# A minibinder interface on a Campylobacter DUF1425 protein

The binder covers a surface made mostly of β-strands on a DUF1425 domain-containing protein from Campylobacter. Aromatic and aliphatic side chains share this surface with several lysines, and strands 4 and 6 of the 88-residue binder pair with target strands through backbone hydrogen bonds.

Target sequence: MRNLNHFYSLVDKKLSYKIEWFDKDGFVIKNTIDKNYKNIRLLAKQEYIIQNITSNKQAKKYKIYIK

Starting binder: EEEEELEVEEENVVDAEDAEEVVAEIEEEMEAAEEEVEVEAEKVGEGKTRLRYRARIPLGPDGTLMLQNYAIANGDQPTALIKLRLIN

This is the structural model for those sequences.
Amino acid sequence: MRNLNHFYSLVDKKLSYKIEWFDKDGFVIKNTIDKNYKNIRLLAKQEYIIQNITSNKQAKKYKIYIK
Amino acid sequence: EEEEELEVEEENVVDAEDAEEVVAEIEEEMEAAEEEVEVEAEKVGEGKTRLRYRARIPLGPDGTLMLQNYAIANGDQPTALIKLRLIN
Repeated sequence: MRNLNHFYSLVDKKLSYKIEWFDKDGFVIKNTIDKNYKNIRLLAKQEYIIQNITSNKQAKKYKIYIK
Repeated sequence: EEEEELEVEEENVVDAEDAEEVVAEIEEEMEAAEEEVEVEAEKVGEGKTRLRYRARIPLGPDGTLMLQNYAIANGDQPTALIKLRLIN
């Protein structure tokens, strides 16, 4: 039996993300930086797919920040 | 313990000869950040290995989570592919 529970969300959750791209030497690729996080709404039991494509072929690594 | 968790899966495809080094680099950085990541490797044709990185991270009201990975080399269009799912 479940204990008394608090549910944070029963329908959806708002999250924010941003992605920074880096070259092979670890230097940030500035034209791929978004100063603002992108807001998304994640539904319960839904899989959300983030596909971020850059035209800068020097990009080798990325960091994703989620809040 | 009733906090929602976020399952994050990242994927890249690397030359098979580089896969072990790439995994070691990612695991070292996650260990320094005190995060655990599960890695699955699958050989795909043409000497390539697909690496899938999976983590479950608690969602907090003020937390910022950071993950990193190598891009999928898609010709001249490097790609980040990340899948998010709430775990309840």

All structures and outcomes here are computed predictions, not laboratory measurements. Each trial mutates the current lead, the best design so far, and is compared with it.

## Strand 6 and the aromatic patch

The first trial concerns E29→S + P78→I: predicted binding worsens. Binder position 29, in helix 1, has no steady target contact in either form. In strand 6, proline rests against target T54, N56, K57 and A59; isoleucine reaches W21 but leaves N56 and K57. The branched side chain may suit this loop poorly, although the helix mutation could also be responsible.

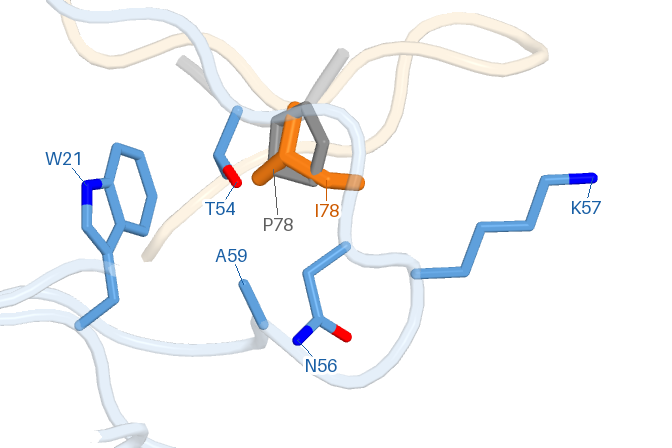
P78→I beside target W21, T54, K57 and A59, with the old side chain gray, the new one orange and target residues blue. Throughout, dashed lines are the polar contacts of just the one model drawn; the text follows the consensus of the predictions, so the two can differ.

The A80→E variant is predicted to bind far less strongly. In strand 6, alanine tucks against target W21 and Y62 while its backbone pairs with N52. With glutamate, the binder cannot be placed reliably. A larger, charged group is probably hard to accommodate against these rings.

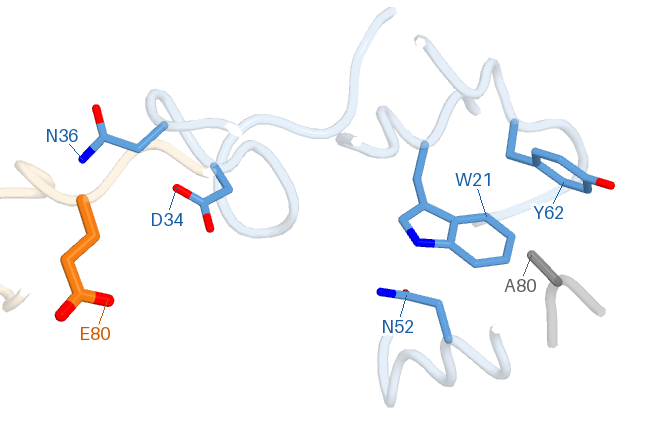
A80→E laid onto the earlier pose, near target W21, N52 and Y62.

For mutant I82→Y, modelled binding is greatly diminished. Further along strand 6, isoleucine nestles among target I50, Y62 and I64. The tyrosine variant has no dependable bound arrangement, suggesting that this hydrophobic cluster lacks room for a ring with a polar tip.

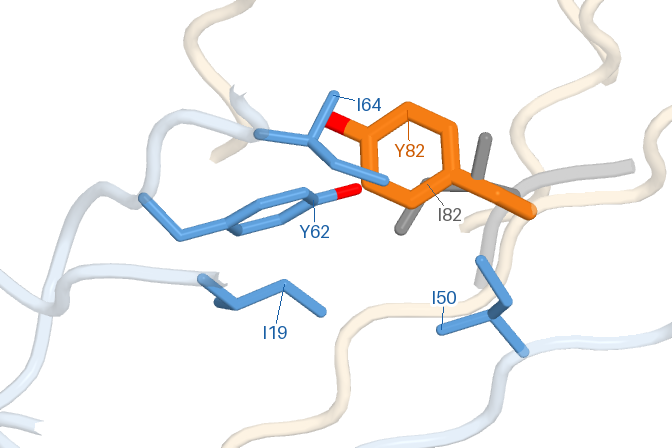
I82→Y among target I19, I50, Y62 and I64.

In this binder, M66→I + P78→S boosts predicted binding, and the variant becomes the current lead. At binder position 66, in strand 4, isoleucine keeps methionine's contact with target Y65 and drops K63. Serine at 78 retains the backbone pairing with target T54, leaves N56 and K57, touches W21 and adds a hydrogen bond to the backbone of A59. A small hydroxyl plausibly suits this loop edge, but the trial cannot divide the credit between the mutations.

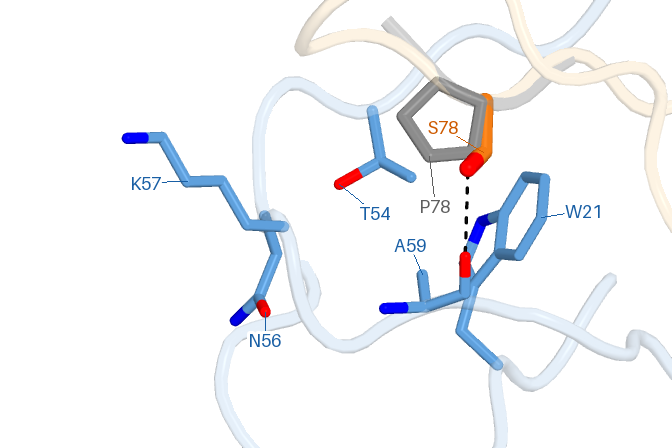
P78→S beside target W21, T54, K57 and A59.

## Strand 1 and its neighbours

Next comes V8→I, for which computed binding worsens sharply. Valine in strand 1 has no steady target contact, whereas isoleucine reaches target I66. Binder E9 also comes near the like-charged target E47. The extra bulk may shift the strand unfavorably, so a new hydrophobic contact is not necessarily a gain.

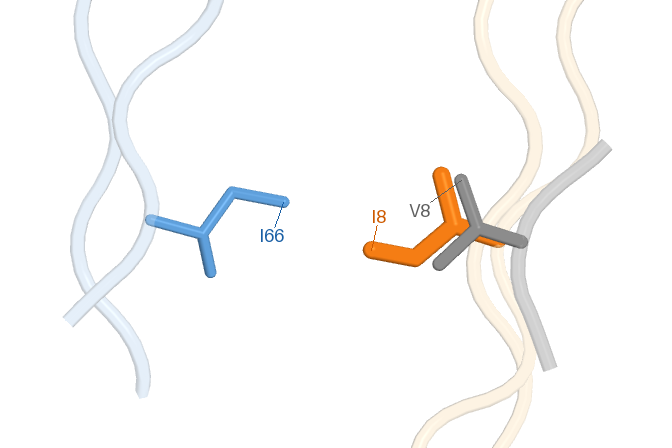
V8→I next to target I66.

The L6→Y variant is expected to bind about as strongly as the current lead, and is not kept. Leucine in strand 1 lies against target I66, while tyrosine lies against L15 and L42. Target K13 meanwhile gains contact with binder E4 and loses it with binder L59. These exchanges appear to balance.

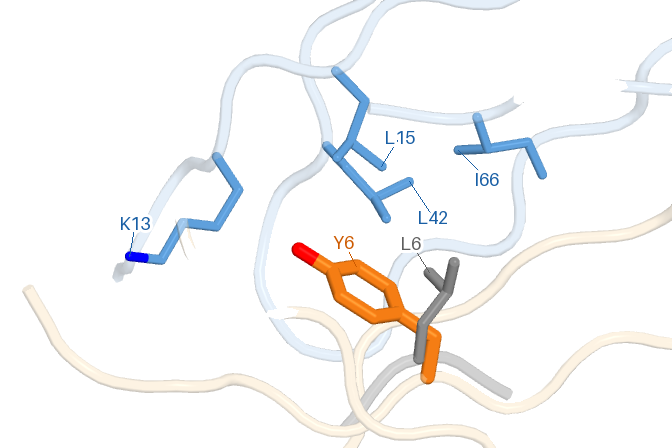
L6→Y near target K13, L15, L42 and I66.

Mutant E4→M + L6→Q shows greatly diminished predicted binding. Beforehand, binder loop residue E4 only grazes target K13, and binder L6 meets target I66; afterwards, the binder's placement is uncertain. Since leucine and tyrosine both serve at position 6, glutamine may offer too little nonpolar surface, though the methionine cannot be ruled out as the cause.

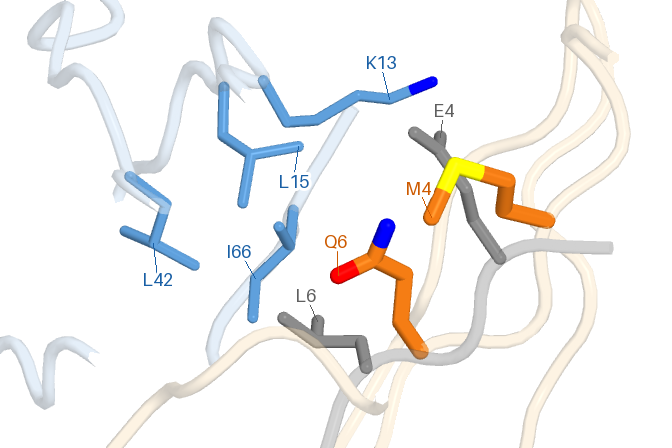
E4→M + L6→Q near target K13, L15, L42 and I66.

## The binder's loops

In this binder, D76→W reduces modelled binding. Aspartate, in the loop before strand 6, brushes target T54, S55 and K57. Tryptophan skims only T54 and S55. The mutation probably gives up a useful negative charge near the lysine without finding a pocket for the large ring.

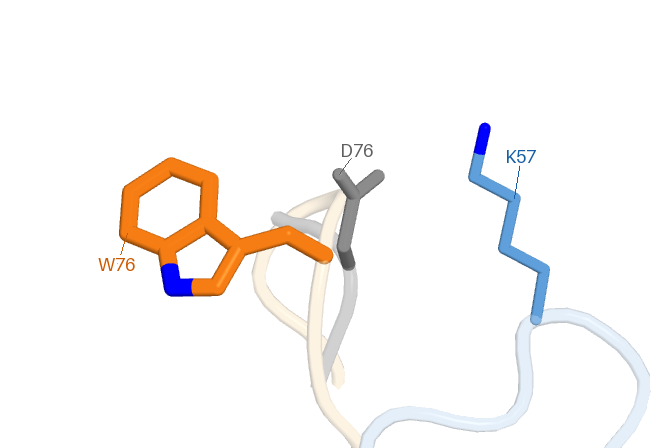
D76→W near target K57.

The following trial concerns E35→L: predicted binding improves, and leucine joins M66→I + P78→S in the current lead. Neither side chain at this binder loop position touches the target steadily, so the contacts do not explain the gain. An effect on the binder's own conformation is possible.

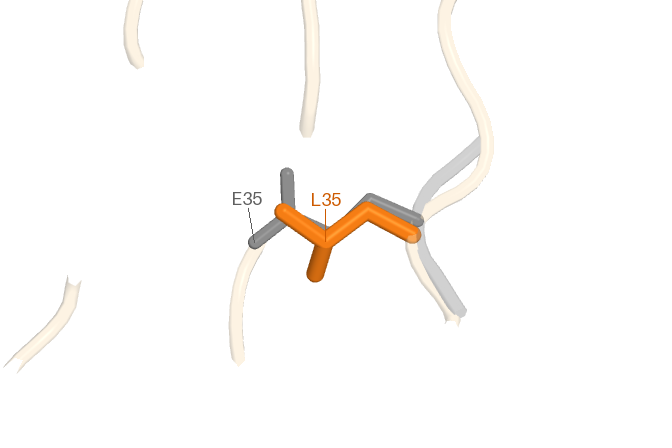
E35→L, with no target residue close enough to be drawn.

## Strands 4 and 6 and their flanking loops

The I82→S + L86→R variant is predicted to bind far less strongly. Serine at 82 keeps the backbone bond to target I50 but loses the packing against I50, Y62 and I64. At 86, also in strand 6, arginine retains leucine's contacts with target K13 and L42 and adds others, including hydrogen bonds to the backbones of V11 and L42. Elsewhere, the salt bridge from binder E25 to target K61 disappears. The new contacts seemingly cannot make up for an emptied hydrophobic cluster, though neither mutation is tested alone.

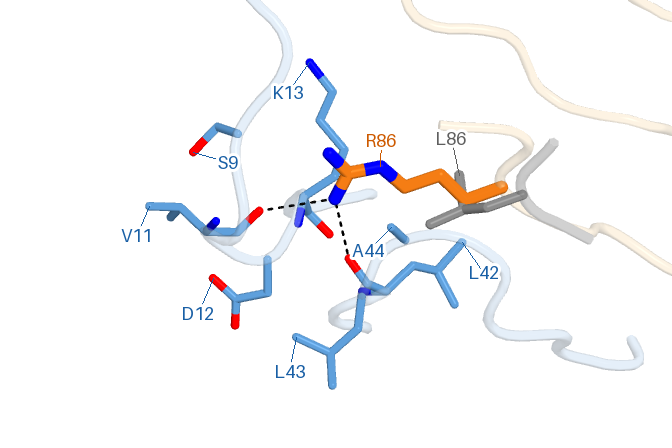
L86→R near target V11, K13, L42, L43 and A44, with the old binder laid onto the new pose.

For mutant I66→M, computed binding is diminished. Restoring methionine in binder strand 4 recovers the contact with target K63 alongside Y65. This reversal isolates position 66 and shows that isoleucine contributes in its own right, perhaps because β-branched residues favor a strand conformation.

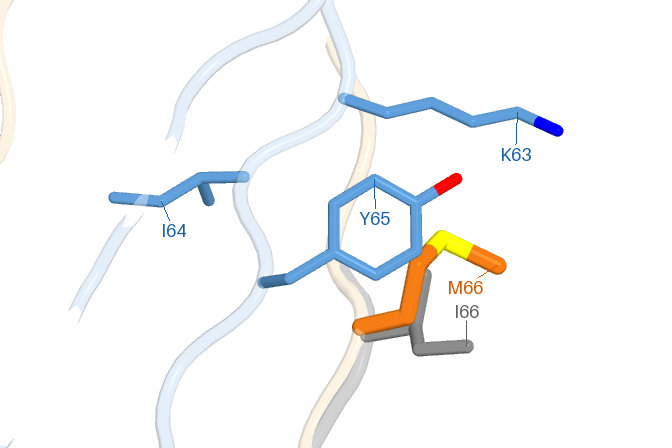
Binder I66→M beside target K63, I64 and Y65.

In this binder, D76→N greatly reduces predicted binding. Both loop side chains lie against target K57 and have nearly the same shape, but asparagine is neutral. Lost attraction to the lysine would fit both this result and the tryptophan trial, although the contacts do not explain why the subtler mutation costs so much.

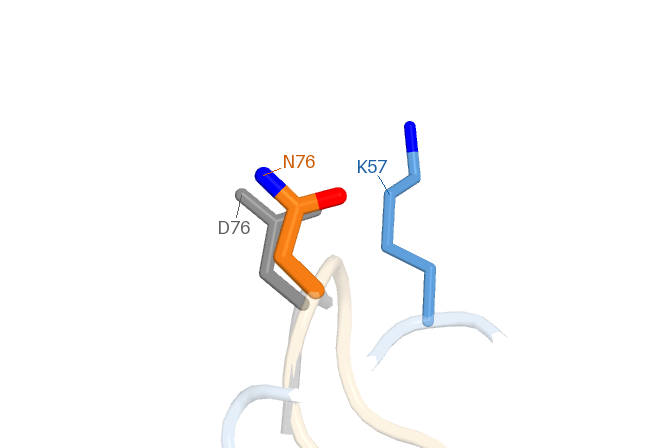
D76→N beside target K57.

With S78→K, modelled binding worsens. Lysine keeps serine's contacts with target W21, T54 and A59, adds packing against T54 and forms a hydrogen bond to the backbone of K57. Its length, or its positive charge near target K57 and K60, may outweigh these additions. A preference for a small residue would also fit the earlier isoleucine variant.

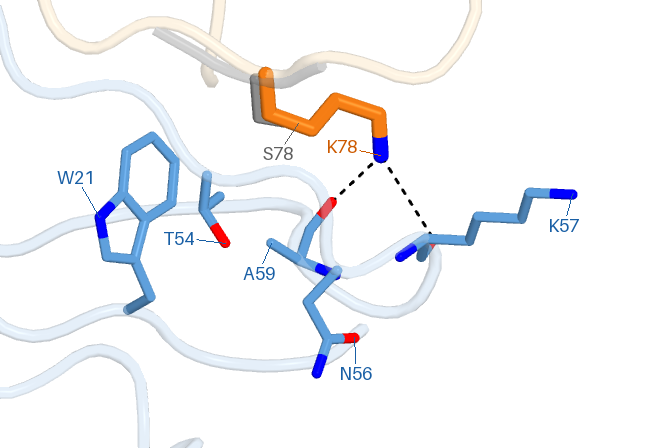
S78→K beside target W21, T54, K57 and A59.

The E10→L + S78→K variant is expected to bind far less strongly. Leucine at 10, in strand 1, still touches target Y62 but cannot make glutamate's hydrogen bond to it. Binder K78 repeats its contacts and now sits close to the like-charged target K60. The drop exceeds that for S78→K alone, suggesting that the hydrogen bond to the tyrosine matters.

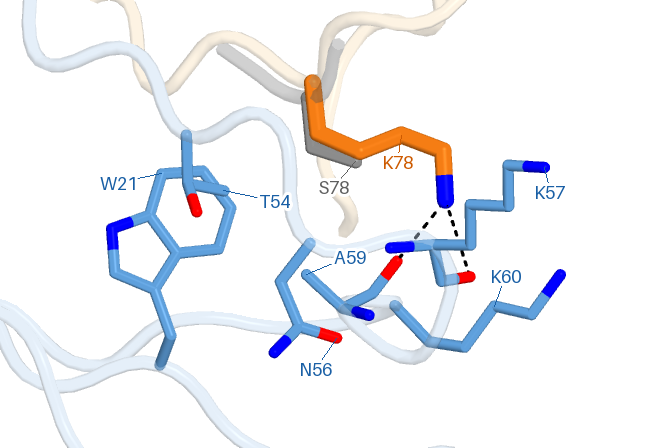
S78→K near target W21, T54, K57, A59 and K60.

For mutant Y70→E, predicted binding is greatly diminished. Both side chains, in strand 4, lie against target K61, but the variant loses the salt bridge from binder E25 to that lysine, and the contact between binder T64 and target K67. The tyrosine ring may support the lysine's aliphatic stem and position its charge, whereas glutamate may compete with binder E25.

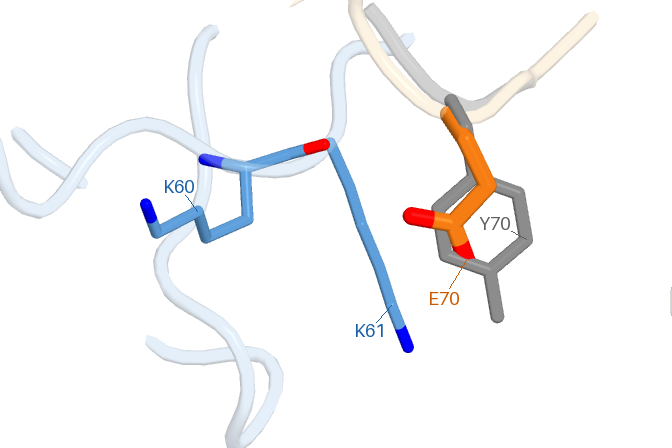
Y70→E beside target K60 and K61.

In this binder, I82→F + L84→H sharply reduces computed binding. Both original strand 6 residues press against target I50, with position 82 also reaching Y62 and I64. The variant yields no trustworthy placement. Crowding by phenylalanine would echo the tyrosine result, but the more polar histidine may contribute too.

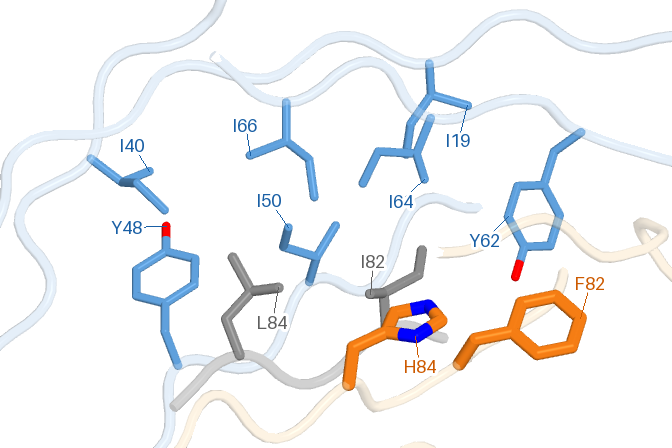
I82→F + L84→H laid onto the earlier pose, near target Y48, I50, Y62 and I64.

## The whole interface

The best design overall carries E35→L + M66→I + P78→S. It is predicted to bind far better than the starting binder, and its interface is modelled with confidence.

Final binder: EEEEELEVEEENVVDAEDAEEVVAEIEEEMEAAELEVEVEAEKVGEGKTRLRYRARIPLGPDGTLILQNYAIANGDQSTALIKLRLIN

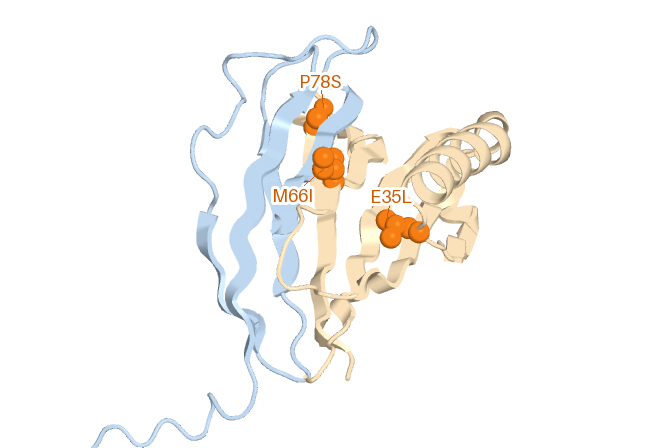
The final complex, with the target pale blue, the binder pale orange and the side chains that differ from the start as orange spheres.

The predictions favor a binder that pairs with two target strands, strand 4 running along target K60 to I66 and strand 6 along Y48 to T54. On strand 6, they favor closely fitting nonpolar side chains: alanine at 80 against target W21 and Y62, and isoleucine at 82 against I50, Y62 and I64. Leucines remain at binder 84 and 86, though neither is tested alone. Small, polar serine suits binder position 78, isoleucine is preferred to methionine at 66, and either leucine or tyrosine serves at 6. Leucine at 35 helps without any steady target contact.

Around this core, the predictions favor acidic binder residues, with D76 by target K57, E25 by target K61 and probably E10 by target Y62, while position 70 does better as tyrosine than as another acid. They disfavor glutamate at 80, lysine at 78, neutral replacements at 76, extra bulk at 8, and aromatic or, less certainly, very small residues at 82. Across these trials, fit and charge are better guides to predicted binding than added contacts.